Designing an antibody Fv against a DUF4180 protein

The starting design is an antibody Fv set against a DUF4180 domain-containing protein from Intestinibacter, shown here as what may be a single domain. Every structure and outcome below is computed, and none comes from a binding measurement.

Target: MNYCNLTISIEDETGVMDAICQCFEHKTKNLMIDDKYLSDEFFDLKTGLAGICMQKFISYGIKAAVVLNRYDRVNDRFYELILELNKRDDFKFFNTLVEAQNHFNLTH

Starting design: VH: QVQLQQPGAELVKPGASVKLSCKASGYTLNIHYINWVKQRPGQGLEWIGNIFEKDGKTNYNERFKSKATLTVDTSSSTAYMQLSSLTSDDSAVYYCARTLPPGGGKFYWGQGTLVTVSA VL: EIVMTQAAPSVPVTPGESVSISCRSSKSLLDSKGNTLLYWFLQRPGQSPQLLIYRASNRNSGVPDRFSGSGSGTAFTLRISRVEAEDVGVYYCLQGVSTTPTFGAGTKLELK

The two are predicted to dock like this:
């Protein structure tokens, strides 16, 4: 399955839009996200950045797969959000790159 | 909420080994530490060790390094503790409990497995 | 190794009274992010332990507000206001700051 690897940090709403633009430049709606490109603010639900990111990705038809490598930012509240999001296909979190790649291969 | 499933009881003979399981129920992301805790009848809680689900890295209480071996099967979301060379001192309830790294987050307990070492 | 001390092995109490249970650590439980990594658990007779308080003062979901945790550094207190019969059991503190967490010996709450 064709996907774009995010190379731009998502630190605010401008970063969200830049990530969407990167997908369009690579002619794909599938975005692979290494969590090093997600700011600490993204994992702090009080900032609203995760919500903005998800809203914008839905609006532009972007399907995101996040590979988690840094778990210290995933508090109990954010973990519950991950569980709910992982029931859907449009914004999901994975332990490994291979799992994330398999997700894109299974969704057409 | 995710639950930790442990078998209720194990009856084993002295000198044998036993492998205790701790299975996370439901679909889960494997980013927790699984802790193991011993409690002999009428006594307090002793931390044995933990294992990180994603990569299998372990930390052990020094007192248990020669007794306990922790492993994880990430494909089944199951952690294991093998207890070796069993004696009557190993008769206890063994709990598993999960936490998110870093420390200080919530601590979720299984129901425990009663291990009885008897000839 | 961080030693956790609960000096009182048991505390008798009359229903409706308030009680405090103490826990001290041999080293500071403050992490580099400013969190105090101290847990309180209750183990009722015949049950597994249950989480009451995490990070010294945060009540777990479903824990009544008559339970409160306080303290910092090396000295910690669990307060139980208006004790009820269901509060009987053994209370344990646990430090989570080191790679080898350690429990206190426990304090048994008994009704008179």
């Amino acid at each position: 399955m064709n996907y774009c690897n995010l190379t731009i940090s998502i630190e605010d709403e401008t970063g969200v839009m830049d990530a969407i633009c990167q997908c369009f430049e690579h002619k794909t709606k599938n975005l692979m996200i290494d969590d090093k490109y997600l700011s600490d603010e993204f994992f702090d639900l009080k900032t609203g950045l995760a919500g903005i990111c998800m809203q914008k990705f839905i609006s532009y038809g972007i399907k995101a797969a996040v590979v988690l490598n840094r778990y210290d930012r995933v508090n109990d509240r954010f973990y519950e959000l991950i569980l709910e999001l992982n029931k859907r296909d449009d914004f999901k979190f994975f332990n490994t790159l291979v799992e994330a790649q398999n997700h894109f291969n299974l969704t057409h | 909420q995710v639950q930790l499933q442990q078998p209720g009881a194990e009856l084993v003979k002295p000198g044998a080994s036993v492998k205790l399981s701790c299975k996370a129920s439901g679909y889960t992301l494997n980013i927790h530490y699984i802790n193991w805790v011993k409690q002999r009848p009428g006594q307090g809680l002793e931390w044995i060790g933990n294992i990180f689900e994603k990569d299998g890295k372990t930390n052990y209480n020094e007192r248990f390094k020669s007794k306990a071996t922790l492993t994880v099967d990430t494909s089944s979301s199951t952690a294991y503790m093998q207890l070796s060379s069993l004696t009557s001192d190993d008769s206890a309830v063994y709990y598993c409990a999960r936490t998110l790294p870093p420390g200080g987050g919530k601590f979720y307990w299984g129901q425990g497995t009663l291990v009885t070492v008897s000839a | 190794e961080i030693v956790m001390t609960q000096a009182a092995p048991s505390v008798p109490v009359t229903p409706g009274e308030s009680v405090s249970i103490s826990c001290r650590s041999s080293k500071s439980l403050l992490d580099s992010k400013g969190n105090t990594l101290l847990y309180w658990f209750l183990q009722r007779p015949g049950q597994s332990p249950q989480l009451l308080i995490y990070r010294a003062s945060n009540r777990n979901s479903g824990v009544p507000d008559r339970f409160s945790g306080s303290g910092s550094g090396t000295a910690f207190t669990l307060r139980i206001s208006r004790v009820e019969a269901e509060d009987v059991g053994v209370y344990y503190c646990l430090q989570g700051v080191s790679t080898t967490p350690t429990f206190g010996a426990g304090t048994k709450l008994e009704l008179k």

Binder residues carry H: for the heavy chain or L: for the light chain, and target residues have no prefix. Numbering runs sequentially along each chain rather than following an antibody scheme.

The heavy chain makes most of the contact. In CDR-H1, H:L29 nestles among L68, Y79, I82, F93, F94 and N95, while H:I31 meets Y71, V74 and Y79. CDR-H2 leans on Y71, and CDR-H3 stretches from there to D76 and Y79. The light chain adds a salt bridge from L:K33 to D72. Each variant is made from the working design, the best so far, and compared with it.

What does H:R98A + H:L100D + H:K106L do in CDR-H3? Prediction: computed binding goes down, and the variant cannot be placed reliably. H:R98 only grazed Y79, but H:L100 lay against N75, D76 and Y79, and H:K106 sat by D76. Removing positive charges and adding a negative one near that aspartate may be unfavorable. The starting design stays.

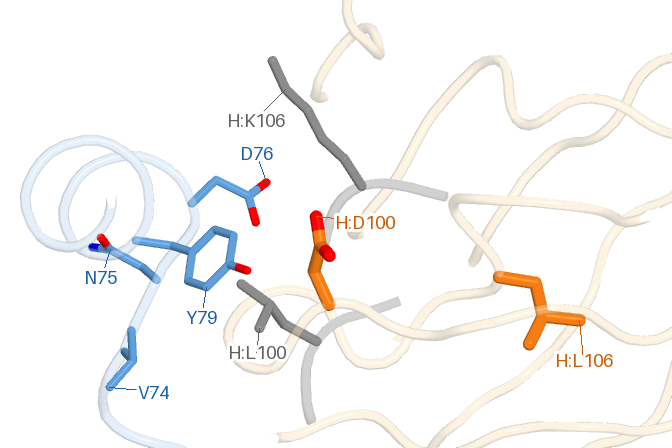
H:L100D and H:K106L near V74, N75, D76 and Y79, with old side chains in gray, new ones in orange and target residues in blue. Throughout, dashed lines are the polar contacts of just the one model drawn; the text follows the consensus of the predictions, so the two can differ.

How does H:T28D + H:H32W + H:P102N fare? Prediction: the modelled interaction gets stronger. In CDR-H1, where threonine hardly reached Y79, H:D28 hydrogen bonds to it and also bonds to N95 through its backbone. H:W32 keeps the contact with Y79 using a larger ring, and H:N102 in CDR-H3 adds a hydrogen bond to the D72 backbone. H:Y27 also gains bonds to N95 and E99. These gains seem to outweigh losses that include the L:K33 salt bridge, though no single edit can be credited. This becomes the working design.

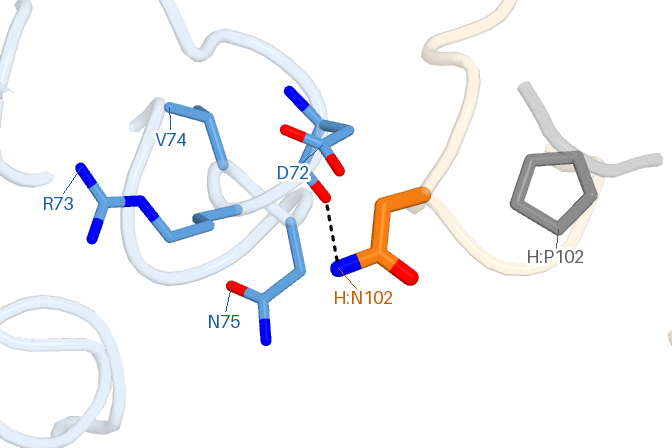
H:P102N beside D72, R73, V74 and N75, with the old binder laid onto the new pose.

What follows from H:D28E + H:I31K + H:Y108F? Prediction: the set is highly damaging, leaving the pose uncertain. H:I31 touched L68, Y71, V74 and Y79, a largely nonpolar patch that probably suits a charged lysine poorly. Lengthening H:D28 could also disturb its bond to Y79, while H:Y108 in CDR-H3 only brushed D76. The edits are dropped.

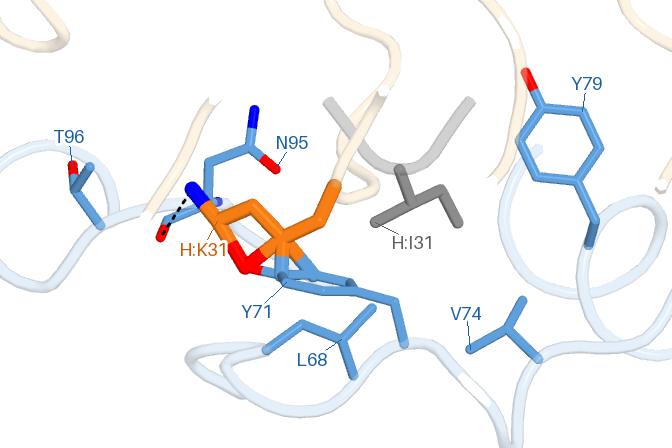
H:I31K among L68, Y71, V74, Y79, N95 and T96.

What about H:N30L + H:F52W + H:N102H, one edit in each heavy-chain CDR? Prediction: the variant binds far worse, with no dependable pose. H:N30 lay against N95, H:F52 against Y71, and H:N102 bonded to the D72 backbone. Bulkier rings or lost polar groups could be responsible, and none of the edits is kept.

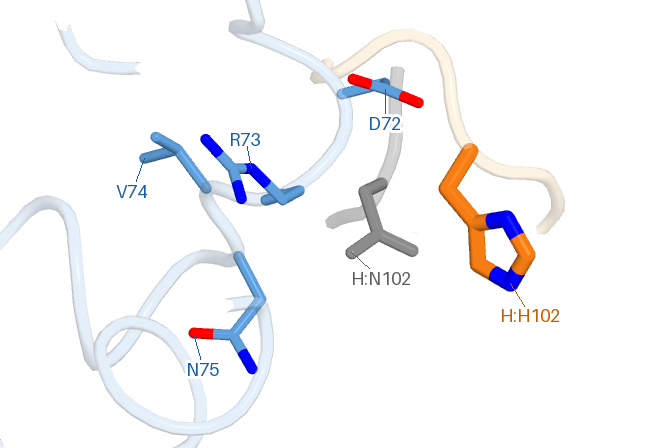
H:N102H near D72, R73, V74 and N75, with the variant laid onto the earlier design's pose.

What happens with H:K106R alone? Prediction: it is strongly deleterious, and the placement becomes doubtful. The lysine rested against D76. Arginine keeps the charge, so its broader, flat tip may be the difficulty. Lysine stays.

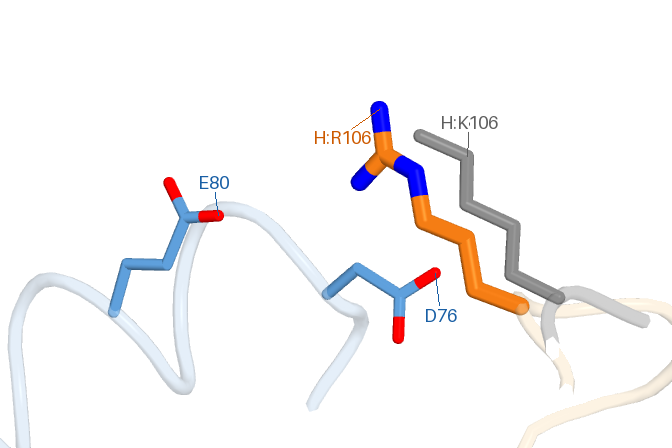
H:K106R beside D76 and E80.

How does H:P101N alone affect CDR-H3? Prediction: the modelled interaction gets much weaker, without a clear pose. Proline touched Y71 and restricts the backbone, so this design may depend on that contact or that stiffness. The edit is set aside.

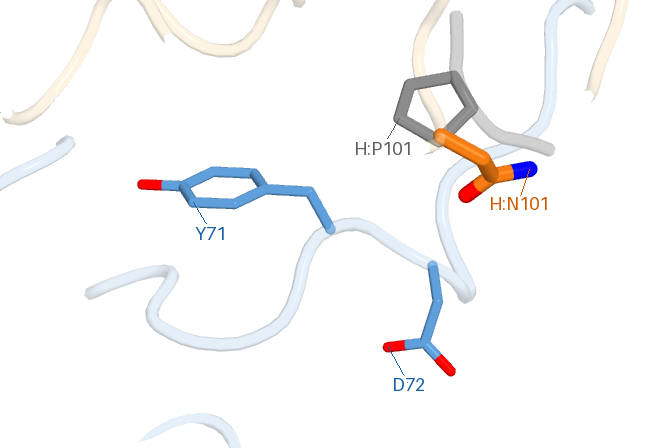
H:P101N beside Y71 and D72.

What does H:F52R bring to CDR-H2? Prediction: it is advantageous. Phenylalanine simply lay against Y71, whereas arginine both lies against it and hydrogen bonds to it, which may explain the gain. H:L29 also regains a contact with L68, and H:N102 shifts its bond from the backbone of D72 to that of R73. The edit joins the working design.

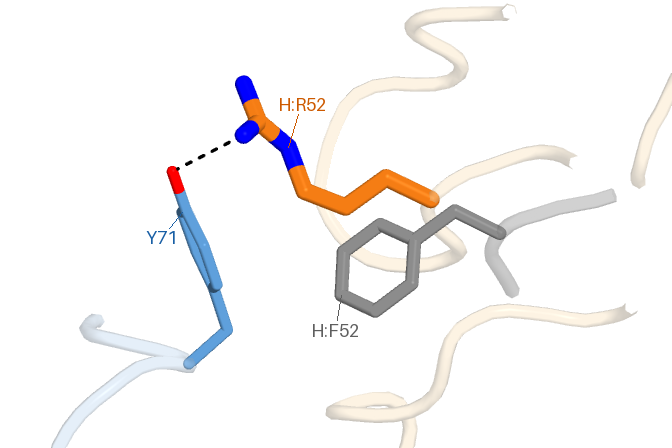
H:F52R next to Y71.

Where does H:L100N + H:P101R + H:Y108F lead? Prediction: computed binding falls sharply, and no trustworthy pose emerges. The leucine against N75, D76 and Y79 and the proline against Y71 both give way to polar residues, plausibly costing nonpolar contact. H:Y108 had no lasting contact to lose. The working design is unchanged.

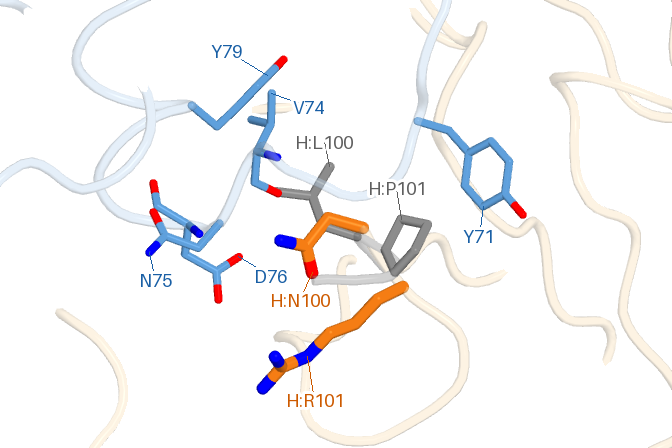
H:L100N and H:P101R near Y71, V74, N75, D76 and Y79, with the variant laid onto the earlier design's pose.

What does H:K106R do now that H:R52 is present? Prediction: it is again very damaging, with the pose in doubt. Here the lysine only skims D76 and E80, so direct contacts do not explain so large a loss. The edit is discarded.

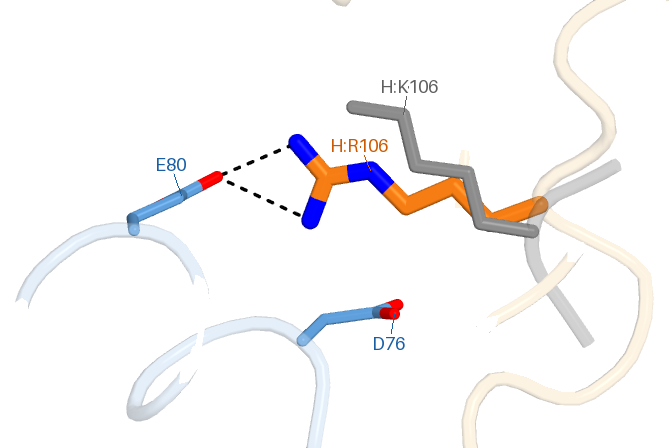
H:K106R with D76 and E80.

How does H:K54R + H:P101N + L:N58D compare? Prediction: the combination is beneficial. In CDR-H2, H:R54 keeps lysine's bond to the L68 backbone and its contact with Y71, and trades a contact with N69 for a hydrogen bond to N95. Arginine's several donors suit such bridging. H:N101 gives up proline's contact with Y71, L:D58 in CDR-L2 has no steady target contact, and H:R52 loses its bond to Y71.

H:R54 is a plausible source of the gain, but it is not isolated. Since H:P101N was harmful alone in an earlier design, its effect appears to depend on its surroundings. All three edits are carried forward.

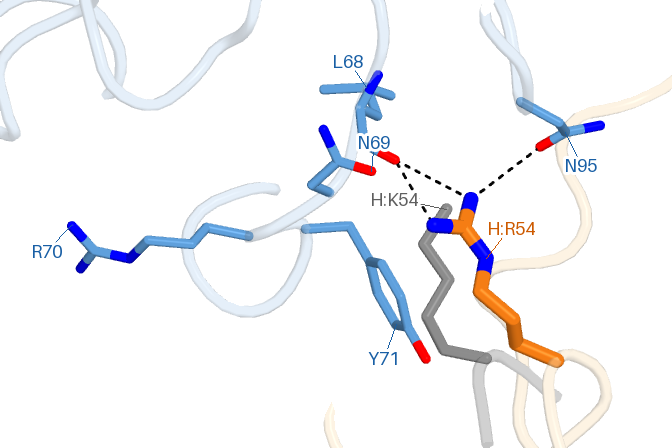
H:K54R among L68, N69, R70, Y71 and N95.

What comes of reversing the charge with H:R54E? Prediction: the variant binds much worse. The pose shifts, and glutamate still touches Y71 but loses the bonds to L68 and N95. It cannot donate a hydrogen bond to a backbone carbonyl as lysine and arginine can, which likely matters here. H:I31 also loses V74, and H:Y108 loses a bond it had formed with D76. Arginine stays.

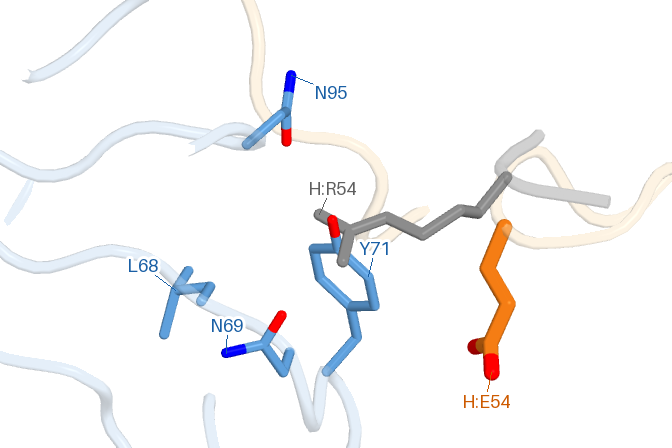
H:R54E near L68, N69, Y71 and N95.

What is the effect of H:K106R alongside H:R54? Prediction: computed binding drops steeply, and the pose is unresolved. In the working design, H:K106 touches D76 and bonds to it through its backbone. Arginine has the same backbone, so any disruption is presumably indirect. Lysine is retained.

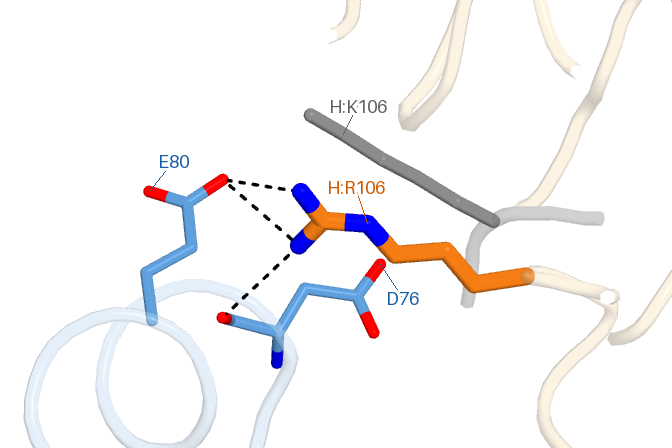
H:K106R near D76 and E80.

What about H:R52F + H:K106R + L:P101F? Prediction: the set is about neutral. H:F52 restores a contact with Y71 that arginine had nearly lost, and H:R106 keeps both the contact and the backbone bond with D76. L:F101 in CDR-L3, like the proline before it, makes no steady target contact. H:L29 leaves L68 but gains Y79 and F93. With no clear gain, the working design stands.

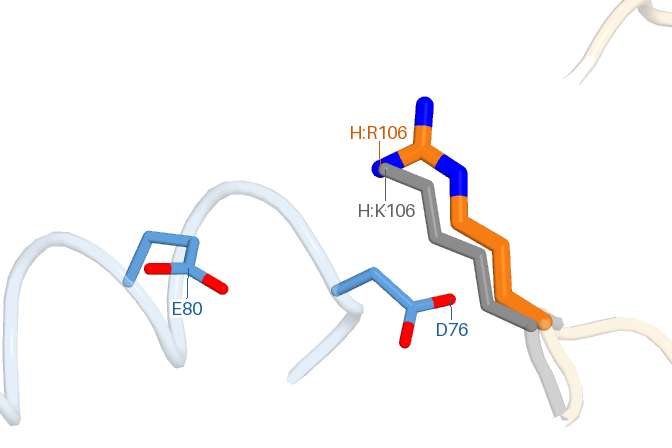
H:K106R shown with D76 and E80.

How does the pair H:R52F + H:K106R behave? Prediction: it is severely deleterious. H:F52 again meets Y71, but H:R106 touches D76 without the backbone bond. The only difference from the previous variant is the absence of L:P101F, so that edit helps in this setting, perhaps by supporting the heavy-chain loops. The pair is not adopted.

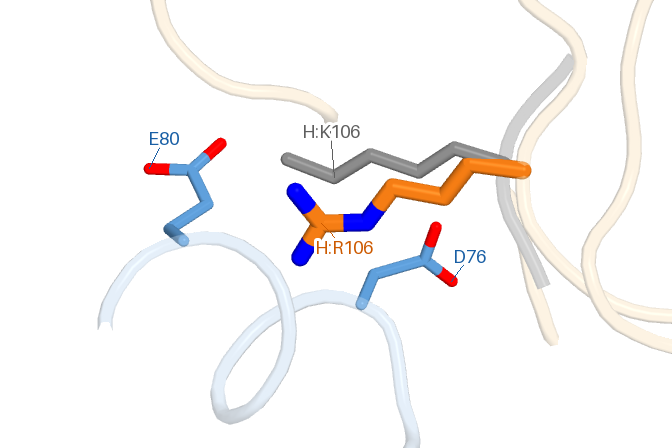
H:K106R and the target's D76 and E80.

What does H:R98K + H:L100I + H:Y108A do to CDR-H3? Prediction: the modelled interaction weakens greatly, and no pose is convincing. H:R98 was marginal at Y79, but alanine cannot make H:Y108's hydrogen bond to D76, and isoleucine branches differently from the leucine against N75 and D76. Their shares of the loss are unknown, and all are dropped.

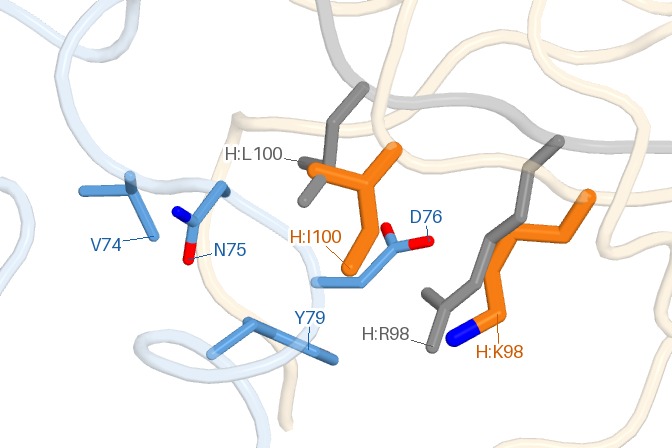
H:L100I and H:R98K near V74, N75, D76 and Y79.

What results from H:R52F + L:P101F? Prediction: computed binding goes up. H:F52 lies against Y71, and L:F101 still has no steady target contact. H:Y27 regains a bond to the N95 backbone, while H:L29 exchanges L68 for a contact and a backbone bond with Y79. The same pair was only neutral with H:R106, so lysine is favored there even in this setting. Both edits enter the working design.

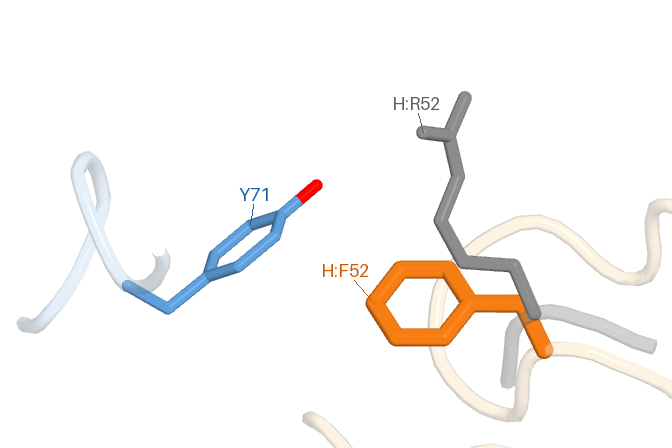
H:R52F next to Y71.

How does H:R54G + H:L100F turn out? Prediction: the variant binds far worse. Glycine loses the bonds to L68 and N95 and scarcely reaches Y71, while H:F100 meets N75, D76 and Y79 as leucine did. H:L29 and H:W32 lose their bonds to Y79, though a few contacts appear elsewhere. Removing arginine is the likelier cause, given H:R54E, but the larger ring may contribute. Neither edit is kept.

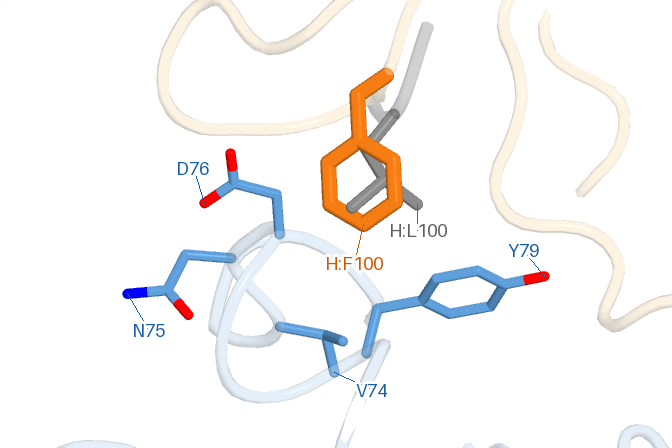
H:L100F near V74, N75, D76 and Y79.

The best design overall is the one reached with H:R52F + L:P101F. It is predicted to bind far better than the start, with a confidently modelled interface. Its net edits are H:T28D + H:H32W + H:K54R + H:P101N + H:P102N + L:N58D + L:P101F, with H:F52 back as it began.

Final design: VH: QVQLQQPGAELVKPGASVKLSCKASGYDLNIWYINWVKQRPGQGLEWIGNIFERDGKTNYNERFKSKATLTVDTSSSTAYMQLSSLTSDDSAVYYCARTLNNGGGKFYWGQGTLVTVSA VL: EIVMTQAAPSVPVTPGESVSISCRSSKSLLDSKGNTLLYWFLQRPGQSPQLLIYRASDRNSGVPDRFSGSGSGTAFTLRISRVEAEDVGVYYCLQGVSTTFTFGAGTKLELK

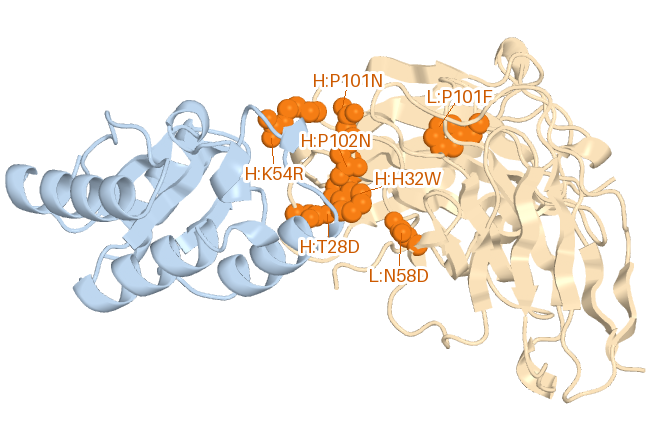
The whole final complex, with the target in pale blue, the binder in pale orange and side chains that differ from the start as orange spheres.

The predictions favor a heavy-chain grip centered on Y71, Y79 and N95. Nonpolar H:L29 and H:I31 cover the patch formed by L68, V74, Y79, I82, F93 and F94. Around them, H:D28 and H:W32 hydrogen bond to Y79, and H:Y27 bonds to N95 and E99. Y71 takes a flat partner at H:52, arginine or phenylalanine depending on the neighboring residues, while H:54 wants a long hydrogen-bond donor that reaches the L68 backbone. In CDR-H3, the favored set is H:L100 against the D76 helix, a small polar H:N102 facing the target backbone, and H:K106 and H:Y108 at D76. L:F101 appears to help indirectly.

The predictions argue against glutamate at H:54 and against arginine at H:106, despite its similarity to lysine. Glycine at H:54, lysine at H:31 and replacements for H:L100 also call for caution, although these fared poorly only in combination with other edits.